Biochemist: The target is ribose 5-phosphate isomerase from Clostridium, possibly just one domain of it: MIDRYYKIIELLCTYYDIDINQSKDFLRSRENKYMFLLLMKKYDCVKKEELMNILKAKSSRSINYNVKKAEEKFLINKEFRDKYLYVEEEIEKML

The starting binder is a nanobody, with numbering sequential along each chain: QVQLVESGGGLVQAGGSLRLSCAASGFTISTGNGWWYRQAPGKEREWVAAIFGREGDTWYADSVKGRFTISRDNAKNTVYLQMNSLKPEDTAVYYCNVIIRGSSGRIYSYWGQGTQVTVSA

In silico complex, binder last:
């Protein structure tokens, strides 16, 4: 599970051309946070408490809300959906 | 074109050491990421160690923590796995994996062909 998390983070940083030491700044962007949350949900690689720590969320309700918003964006926004599907495909090749 | 060549495997007695190398061509490892996996006969491939980021942060599977050290040498464009205090259960084919970002923004994942490590009791 922890190796899956690091692989996903590495791939996201590679995709967005960001150094891993800047990954917390990466997650401040709404779109990037939504990408991250959808991947964490799909691969079930960290527990919700750990997600709260990573995202500095105040409650699990905040995580649930952002997951719902991420799912909505996936359904509505073609550019975001295409990015997600591409990243998901690349992760599948490496797991 | 990206190419990975693994080397350094062999036969060693328990308690011994080996240093694996993964030499890359076609990209610069200092901005790339390196992973070691292993696969024993009849078992699924398992992760061993990773190094990524500009500062070269490292991570290890619990089974090798304290015994194995992943590193890289930017001048030689090579990722290493130093394996100390080897045990028979470390016997496996060891694979190097690298992920790079191409000029189009696409991601490419490359694997070496593997190097055999055999640890005798």
């Amino acid at each position: 599970m922890i190796d899956r998390y690091y692989k996903i983070i590495e791939l996201l940083c590679t995709y967005y051309d960001i150094d891993i030491n800047q990954s917390k700044d990466f997650l401040r962007s709404r779109e990037n946070k939504y990408m991250f949350l959808l991947l964490m949900k799909k691969y079930d690689c960290v527990k919700k408490e750990e997600l709260m720590n990573i995202l500095k969320a105040k409650s699990s309700r905040s995580i649930n809300y952002n997951v719902k918003k991420a799912e909505e964006k996936f359904l509505i926004n073609k550019e975001f959906r295409d990015k997600y599907l591409y990243v998901e495909e690349e992760i599948e090749k490496m797991l | 074109q990206v190419q990975l060549v693994e080397s350094g495997g062999g036969l060693v007695q328990a308690g011994g050491s080996l240093r694996l190398s993964c030499a890359a061509s076609g990209f610069t490892i200092s901005t790339g990421n390196g992973w070691w996996y292993r696969q024993a006969p009849g078992k699924e491939r398992e992760w061993v160690a990773a190094i990524f980021g500009r500062e070269g942060d490292t991570w290890y599977a619990d089974s090798v923590k304290g015994r194995f050290t992943i590193s890289r040498d930017n001048a030689k464009n090579t990722v290493y796995l130093q394996m100390n205090s080897l045990k028979p259960e470390d016997t496996a084919v060891y694979y190097c994996n690298v992920i790079i970002r191409g000029s189009s923004g696409r991601i490419y994942s490359y694997w070496g062909q593997g190097t055999q490590v055999t640890v005798s009791a």

How does it sit?

Structural biologist: All structures here are modelled, so every effect on binding is a prediction. The binder lies across the target's helices and an adjoining loop. In CDR1, N33 and W35 hydrogen-bond to target E10. In CDR2, F52 rests against target Y6 and I20, while R54 and E55 reach loop residues D19 and N21. CDR3 covers a largely hydrophobic patch that includes target L11, T14, Y15, Y86 and M94. This design is our first reference.

Biochemist: Does I100P, in CDR3, sacrifice predicted binding strength?

Structural biologist: Yes, a great deal, and the mutant has no reliable pose. Binder I100 only grazes target T14, so little direct contact is at stake. Proline restricts the backbone and removes its amide hydrogen, which may distort the loop between the contacting residues I99 and R101.

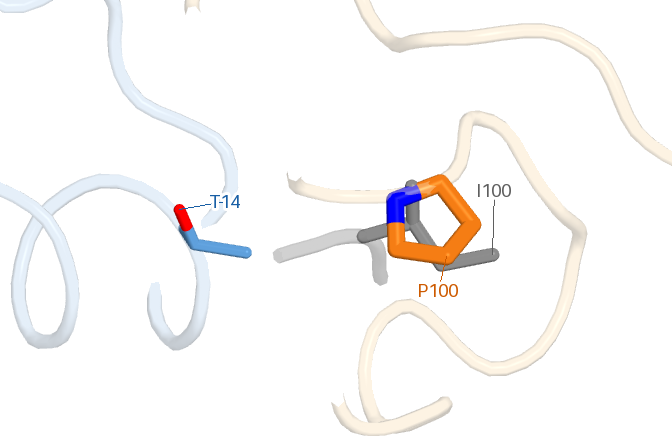
I100P overlaid on the reference pose near target T14, with the old side chain gray, the new one orange and target residues blue. Each close-up shows one of several predicted models, with close polar atoms joined by dashes; the text counts only contacts that most of the models share.

Biochemist: Can a mutant with F52L and D57E, both in CDR2, out-bind the reference?

Structural biologist: No, it is predicted to fall far short, with no dependable placement. Leucine replaces the ring lying against target Y6 and I20, and glutamate lengthens a side chain that just brushes target I20 and N21. Either could be responsible.

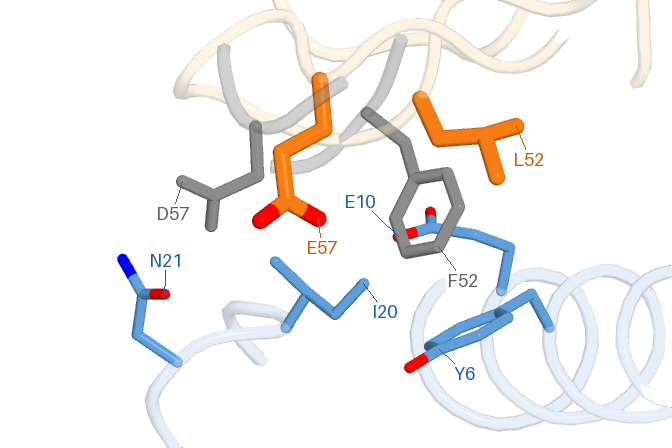
F52L and D57E with target Y6, E10, I20 and N21.

Biochemist: Is F52S alone a stronger or weaker binder in the model?

Structural biologist: Much weaker, and its position on the target is uncertain. Serine is small and polar, so it probably cannot cover the greasy surface of target Y6 and I20 as phenylalanine does.

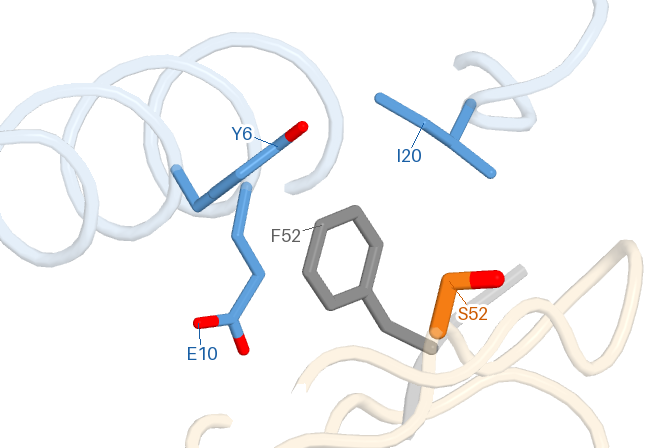
F52S overlaid on the reference pose, with target Y6, E10 and I20.

Biochemist: Does F52L with I100T weaken or strengthen the predicted association?

Structural biologist: It weakens it greatly, leaving no trustworthy pose. The binder has a smaller hydrophobe facing target Y6 and I20, and a more polar residue beside target T14. Both mutants containing leucine carry a second edit, so we can't judge leucine itself.

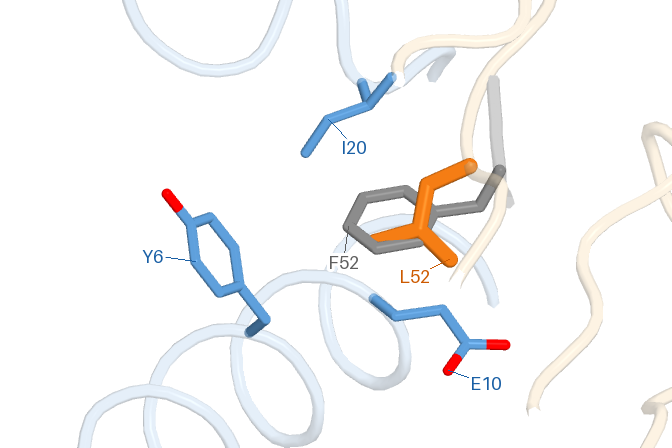
F52L overlaid on the reference pose, with target Y6, E10 and I20.

Biochemist: Do N33Y in CDR1 and G53Y in CDR2 cost binding strength?

Structural biologist: Yes, the predicted loss is large, and no clear arrangement emerges. Binder N33 gives up the amide that bonds to target E10, while G53, at the edge of target D19 and I20, acquires a bulky ring. Lost bonding or crowding could each explain it.

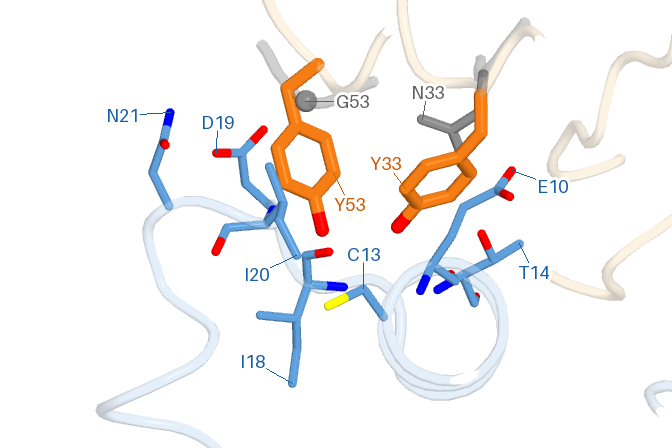
N33Y and G53Y overlaid on the reference pose, with target residues including E10, D19 and I20.

Biochemist: Can I99V plus G105I, both in CDR3, beat the reference?

Structural biologist: No, the computed binding is far poorer, without a convincing pose. Binder I99 nestles among target K7, E10, T14 and M94, and valine has less reach. G105 skims target Y15, and isoleucine there could stiffen the loop. Their effects can't be separated.

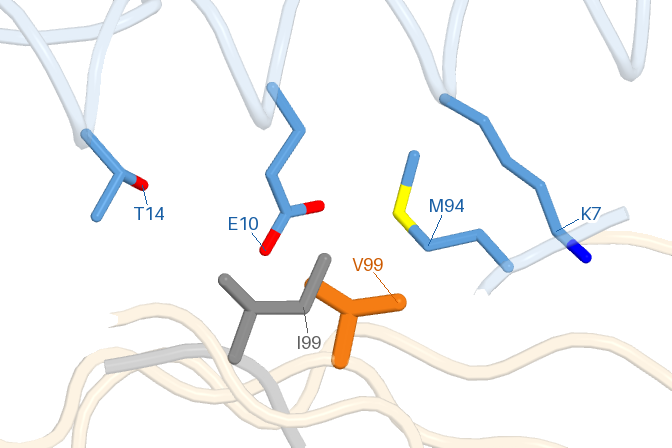
I99V with target K7, E10, T14 and M94.

Biochemist: Is I100F expected to bind more strongly or more weakly?

Structural biologist: Far more weakly, and the model cannot place it reliably. The original isoleucine hardly meets target T14, so the contacts don't explain why an aromatic ring fares so badly.

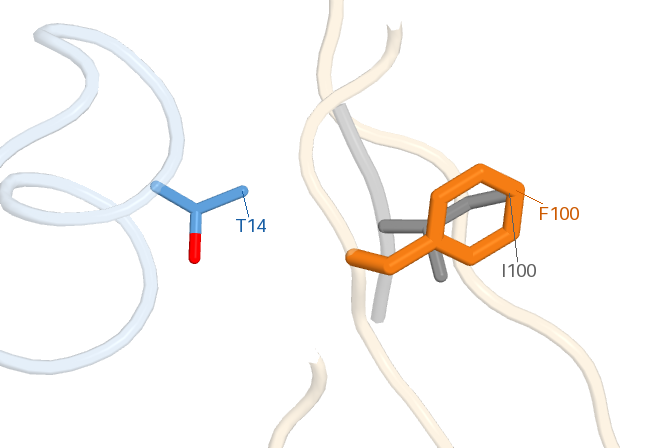
I100F overlaid on the reference pose beside target T14.

Biochemist: Does F52L with R101K, in CDR3, weaken or strengthen the association?

Structural biologist: It strengthens it in the prediction, so this mutant becomes the reference. Binder L52 still lies against target Y6 and I20. R101 hydrogen-bonds to the backbone of target T14 and Y15; K101 keeps the Y15 bond and forms a salt bridge with target D17. Elsewhere, framework W47 now touches target I2, and the backbones of binder R54 and E55 bond to target N21. The salt bridge is a plausible contributor, but neither edit appears alone.

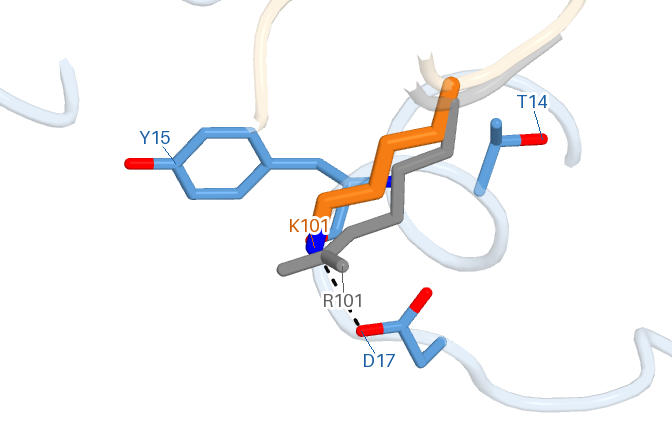
R101K with target T14, Y15 and D17.

Biochemist: With L52 and K101 carried forward, does G53R sacrifice strength?

Structural biologist: Yes, the model predicts a steep drop and settles on no pose. Binder G53 lies just off target D19, I20 and N21. Arginine might in principle pair with that aspartate, but there may be no room for it.

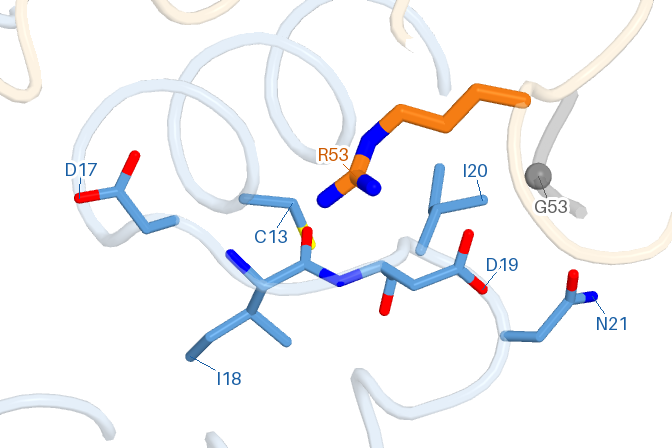
G53R overlaid on the reference pose, with target residues including D19, I20 and N21.

Biochemist: Can G53E out-bind the reference?

Structural biologist: No, it too is predicted to fall far short, with its placement unresolved. Since both charges fare badly beside the target's D19 to N21 stretch, I infer that this CDR2 position needs glycine's small size or backbone freedom.

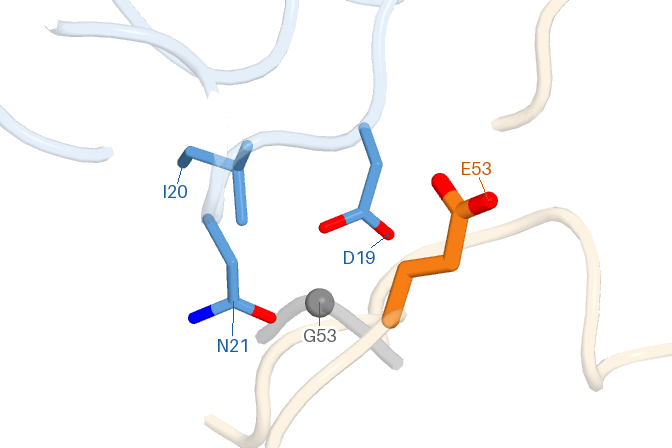
G53E overlaid on the reference pose, with target D19, I20 and N21.

Biochemist: Is I100R a stronger or weaker binder?

Structural biologist: Stronger, by prediction, and it becomes the reference. Like isoleucine, arginine only grazes target T14. The differences lie elsewhere: binder W35 gains contact with target D3, E55 adds a hydrogen bond to target N21, and I99 trades target K7 for L11. That suggests a subtle reseating, although the contacts don't reveal how arginine causes it.

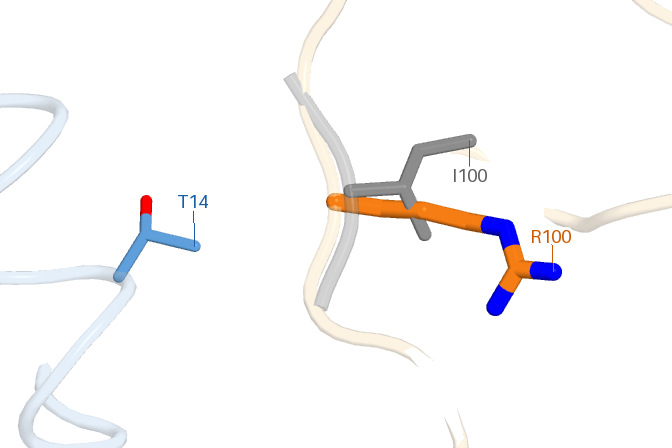
I100R beside target T14.

Biochemist: Now with R100 included, does L52P weaken or strengthen the association?

Structural biologist: It weakens the modelled association sharply, and no credible pose remains. Proline has less reach than leucine toward target Y6 and I20, and it may also bend the binder's CDR2 backbone.

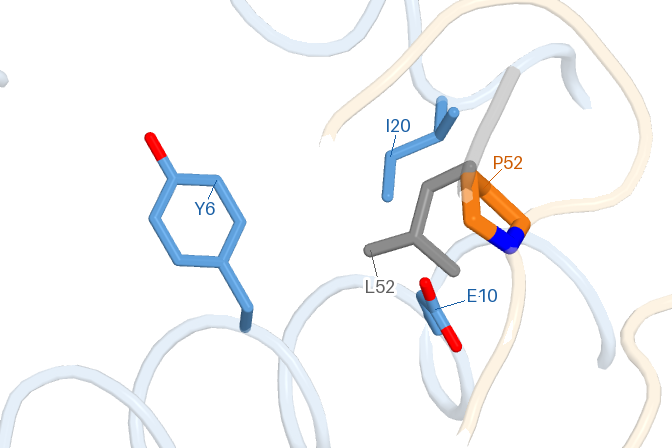
L52P with target Y6, E10 and I20.

Biochemist: Does L52Y give up any predicted strength?

Structural biologist: Yes, a lot, though this mutant does have a pose. Tyrosine keeps target I20 but meets E10 instead of Y6. Binder W35 loses target D3, W47 loses target I2, and the R54 backbone loses its bond to target N21. The larger, hydroxyl-bearing ring seems to disturb the fit around it.

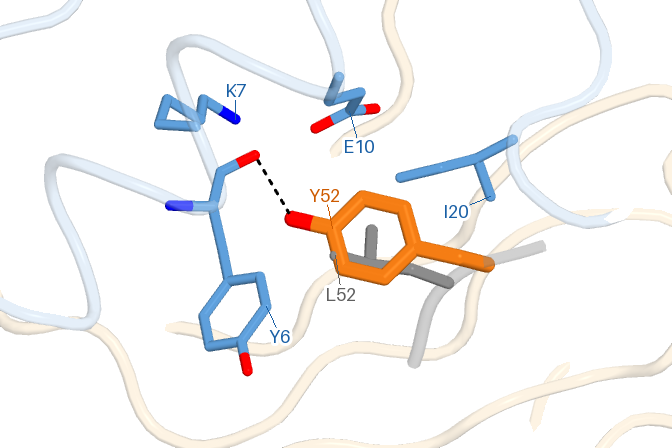
L52Y with target Y6, K7, E10 and I20.

Biochemist: Can R54K in CDR2 with N97D in CDR3 outdo the reference?

Structural biologist: No, it is expected to bind far worse, and its pose is in doubt. Binder R54 bonds to target D19 and N21 through its backbone, which lysine could also offer. N97 hydrogen-bonds to target K7, so aspartate looks like a natural partner, but burying a charge can be costly. Which edit hurts is unclear.

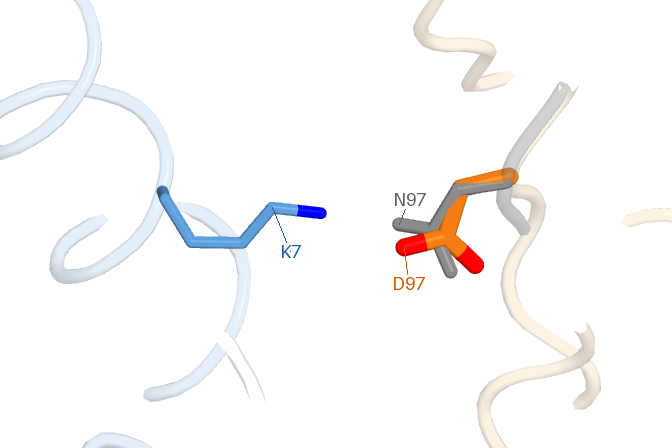
N97D overlaid on the reference pose beside target K7.

Biochemist: Is the mutant with G53Y and I99D stronger or weaker?

Structural biologist: Much weaker in the prediction, with no firm placement. Tyrosine adds bulk beside the target's loop. Aspartate replaces an isoleucine that contacts target E10, L11, T14 and M94, putting a negative charge next to both hydrophobic surface and another acid. Both edits are suspects.

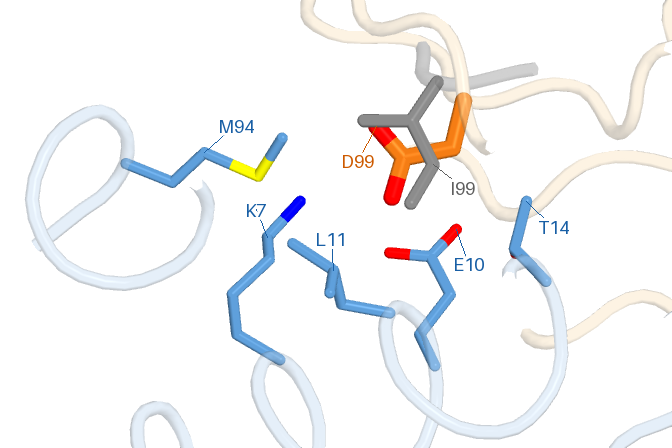
I99D overlaid on the reference pose, with target K7, E10, L11, T14 and M94.

Biochemist: Do I99S and R106K, both in CDR3, loosen or tighten the association?

Structural biologist: They are predicted to loosen it greatly, and the pose shifts. Binder S99 hydrogen-bonds to target Y86 but has none of isoleucine's packing. R106 sits near the like-charged target K93, whereas K106 makes no lasting contact. Binder W35 also loses target D3, and I107 loses target L11. I suspect the lost hydrophobic packing, though the edits come together.

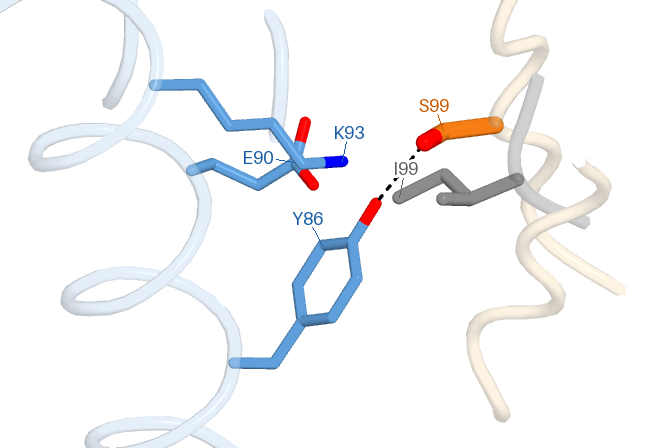
I99S with target Y86, E90 and K93, the old binder overlaid on the new pose.

Biochemist: Do L52Q and K101I sacrifice strength?

Structural biologist: Yes, the computed loss is severe, and no pose is dependable. Glutamine brings a polar amide to target Y6 and I20, while isoleucine cannot make lysine's salt bridge to target D17 or its bond to the target's Y15 backbone. Either mismatch might suffice.

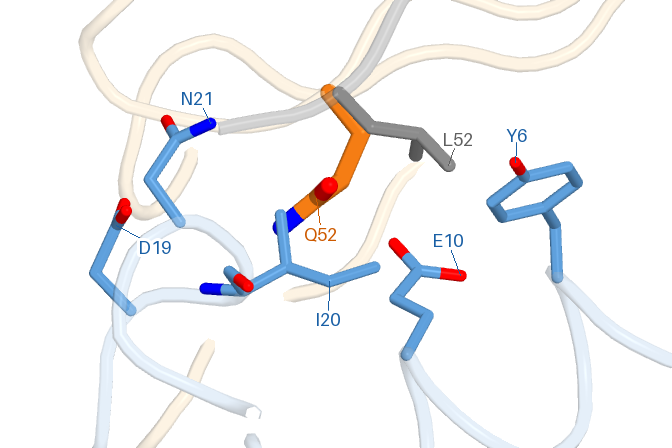
L52Q overlaid on the reference pose, with target residues including Y6 and I20.

Biochemist: Can L52F with R54S out-bind the reference?

Structural biologist: No, it falls far short in the model, despite reasonable local contacts. Binder F52 touches target Y6, E10 and I20. S54 keeps the backbone bonds to target D19 and N21 and adds a hydrogen bond to D19. But binder W35, W47 and I107 lose target D3, I2 and L11, respectively. Tyrosine at 52 also loses D3 and I2, hinting that a ring disturbs this fit, although R54S may contribute.

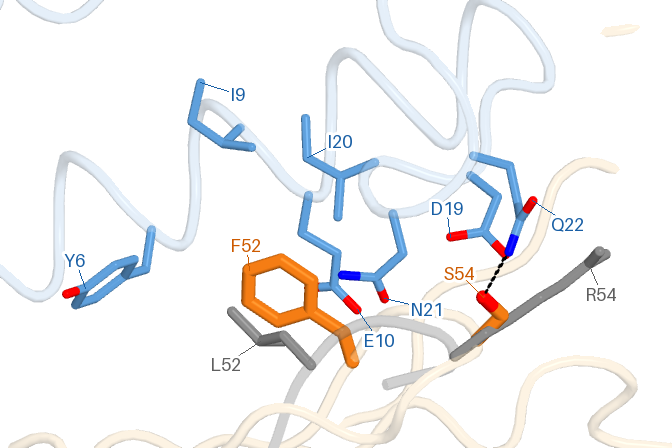
L52F and R54S with target residues including Y6, E10, D19, I20 and N21.

Biochemist: Which design comes out best overall?

Structural biologist: The one carrying F52L, I100R and R101K. It is predicted to bind far better than the starting design, and its modelled interface is confident. Its sequence is: QVQLVESGGGLVQAGGSLRLSCAASGFTISTGNGWWYRQAPGKEREWVAAILGREGDTWYADSVKGRFTISRDNAKNTVYLQMNSLKPEDTAVYYCNVIRKGSSGRIYSYWGQGTQVTVSA

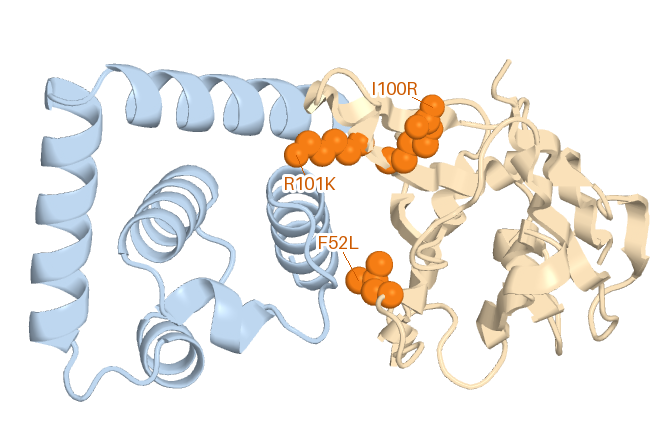
The final complex, with the target pale blue, the binder pale orange and the side chains that differ from the start as orange spheres.

Biochemist: So what does this target want from a binder?

Structural biologist: The predictions favor hydrophobic coverage of its helices. Binder L52 meets target Y6 and I20, I99 covers target L11, T14 and M94, and I107 lies against target L11, Y15 and Y86. Binder tryptophans 35, 47 and 59 cover the stretch from target I2 to E10, though those and I107 are never varied.

Polar partners complete the interface. Binder N33 and W35 bond to target E10, N97 to target K7, and K101 pairs with target D17. The target's D19 and N21 take hydrogen bonds from the R54 backbone, with E55 and D57 also bonding to N21. Arginine is favored at binder position 100, apparently for indirect reasons.

The predictions argue against replacing binder G53 with anything bulky, against proline at 52 or 100, and against serine or tyrosine at 52 and phenylalanine at 100. They also favor keeping isoleucine at 99, with the caution that every smaller or polar replacement there comes with a second edit.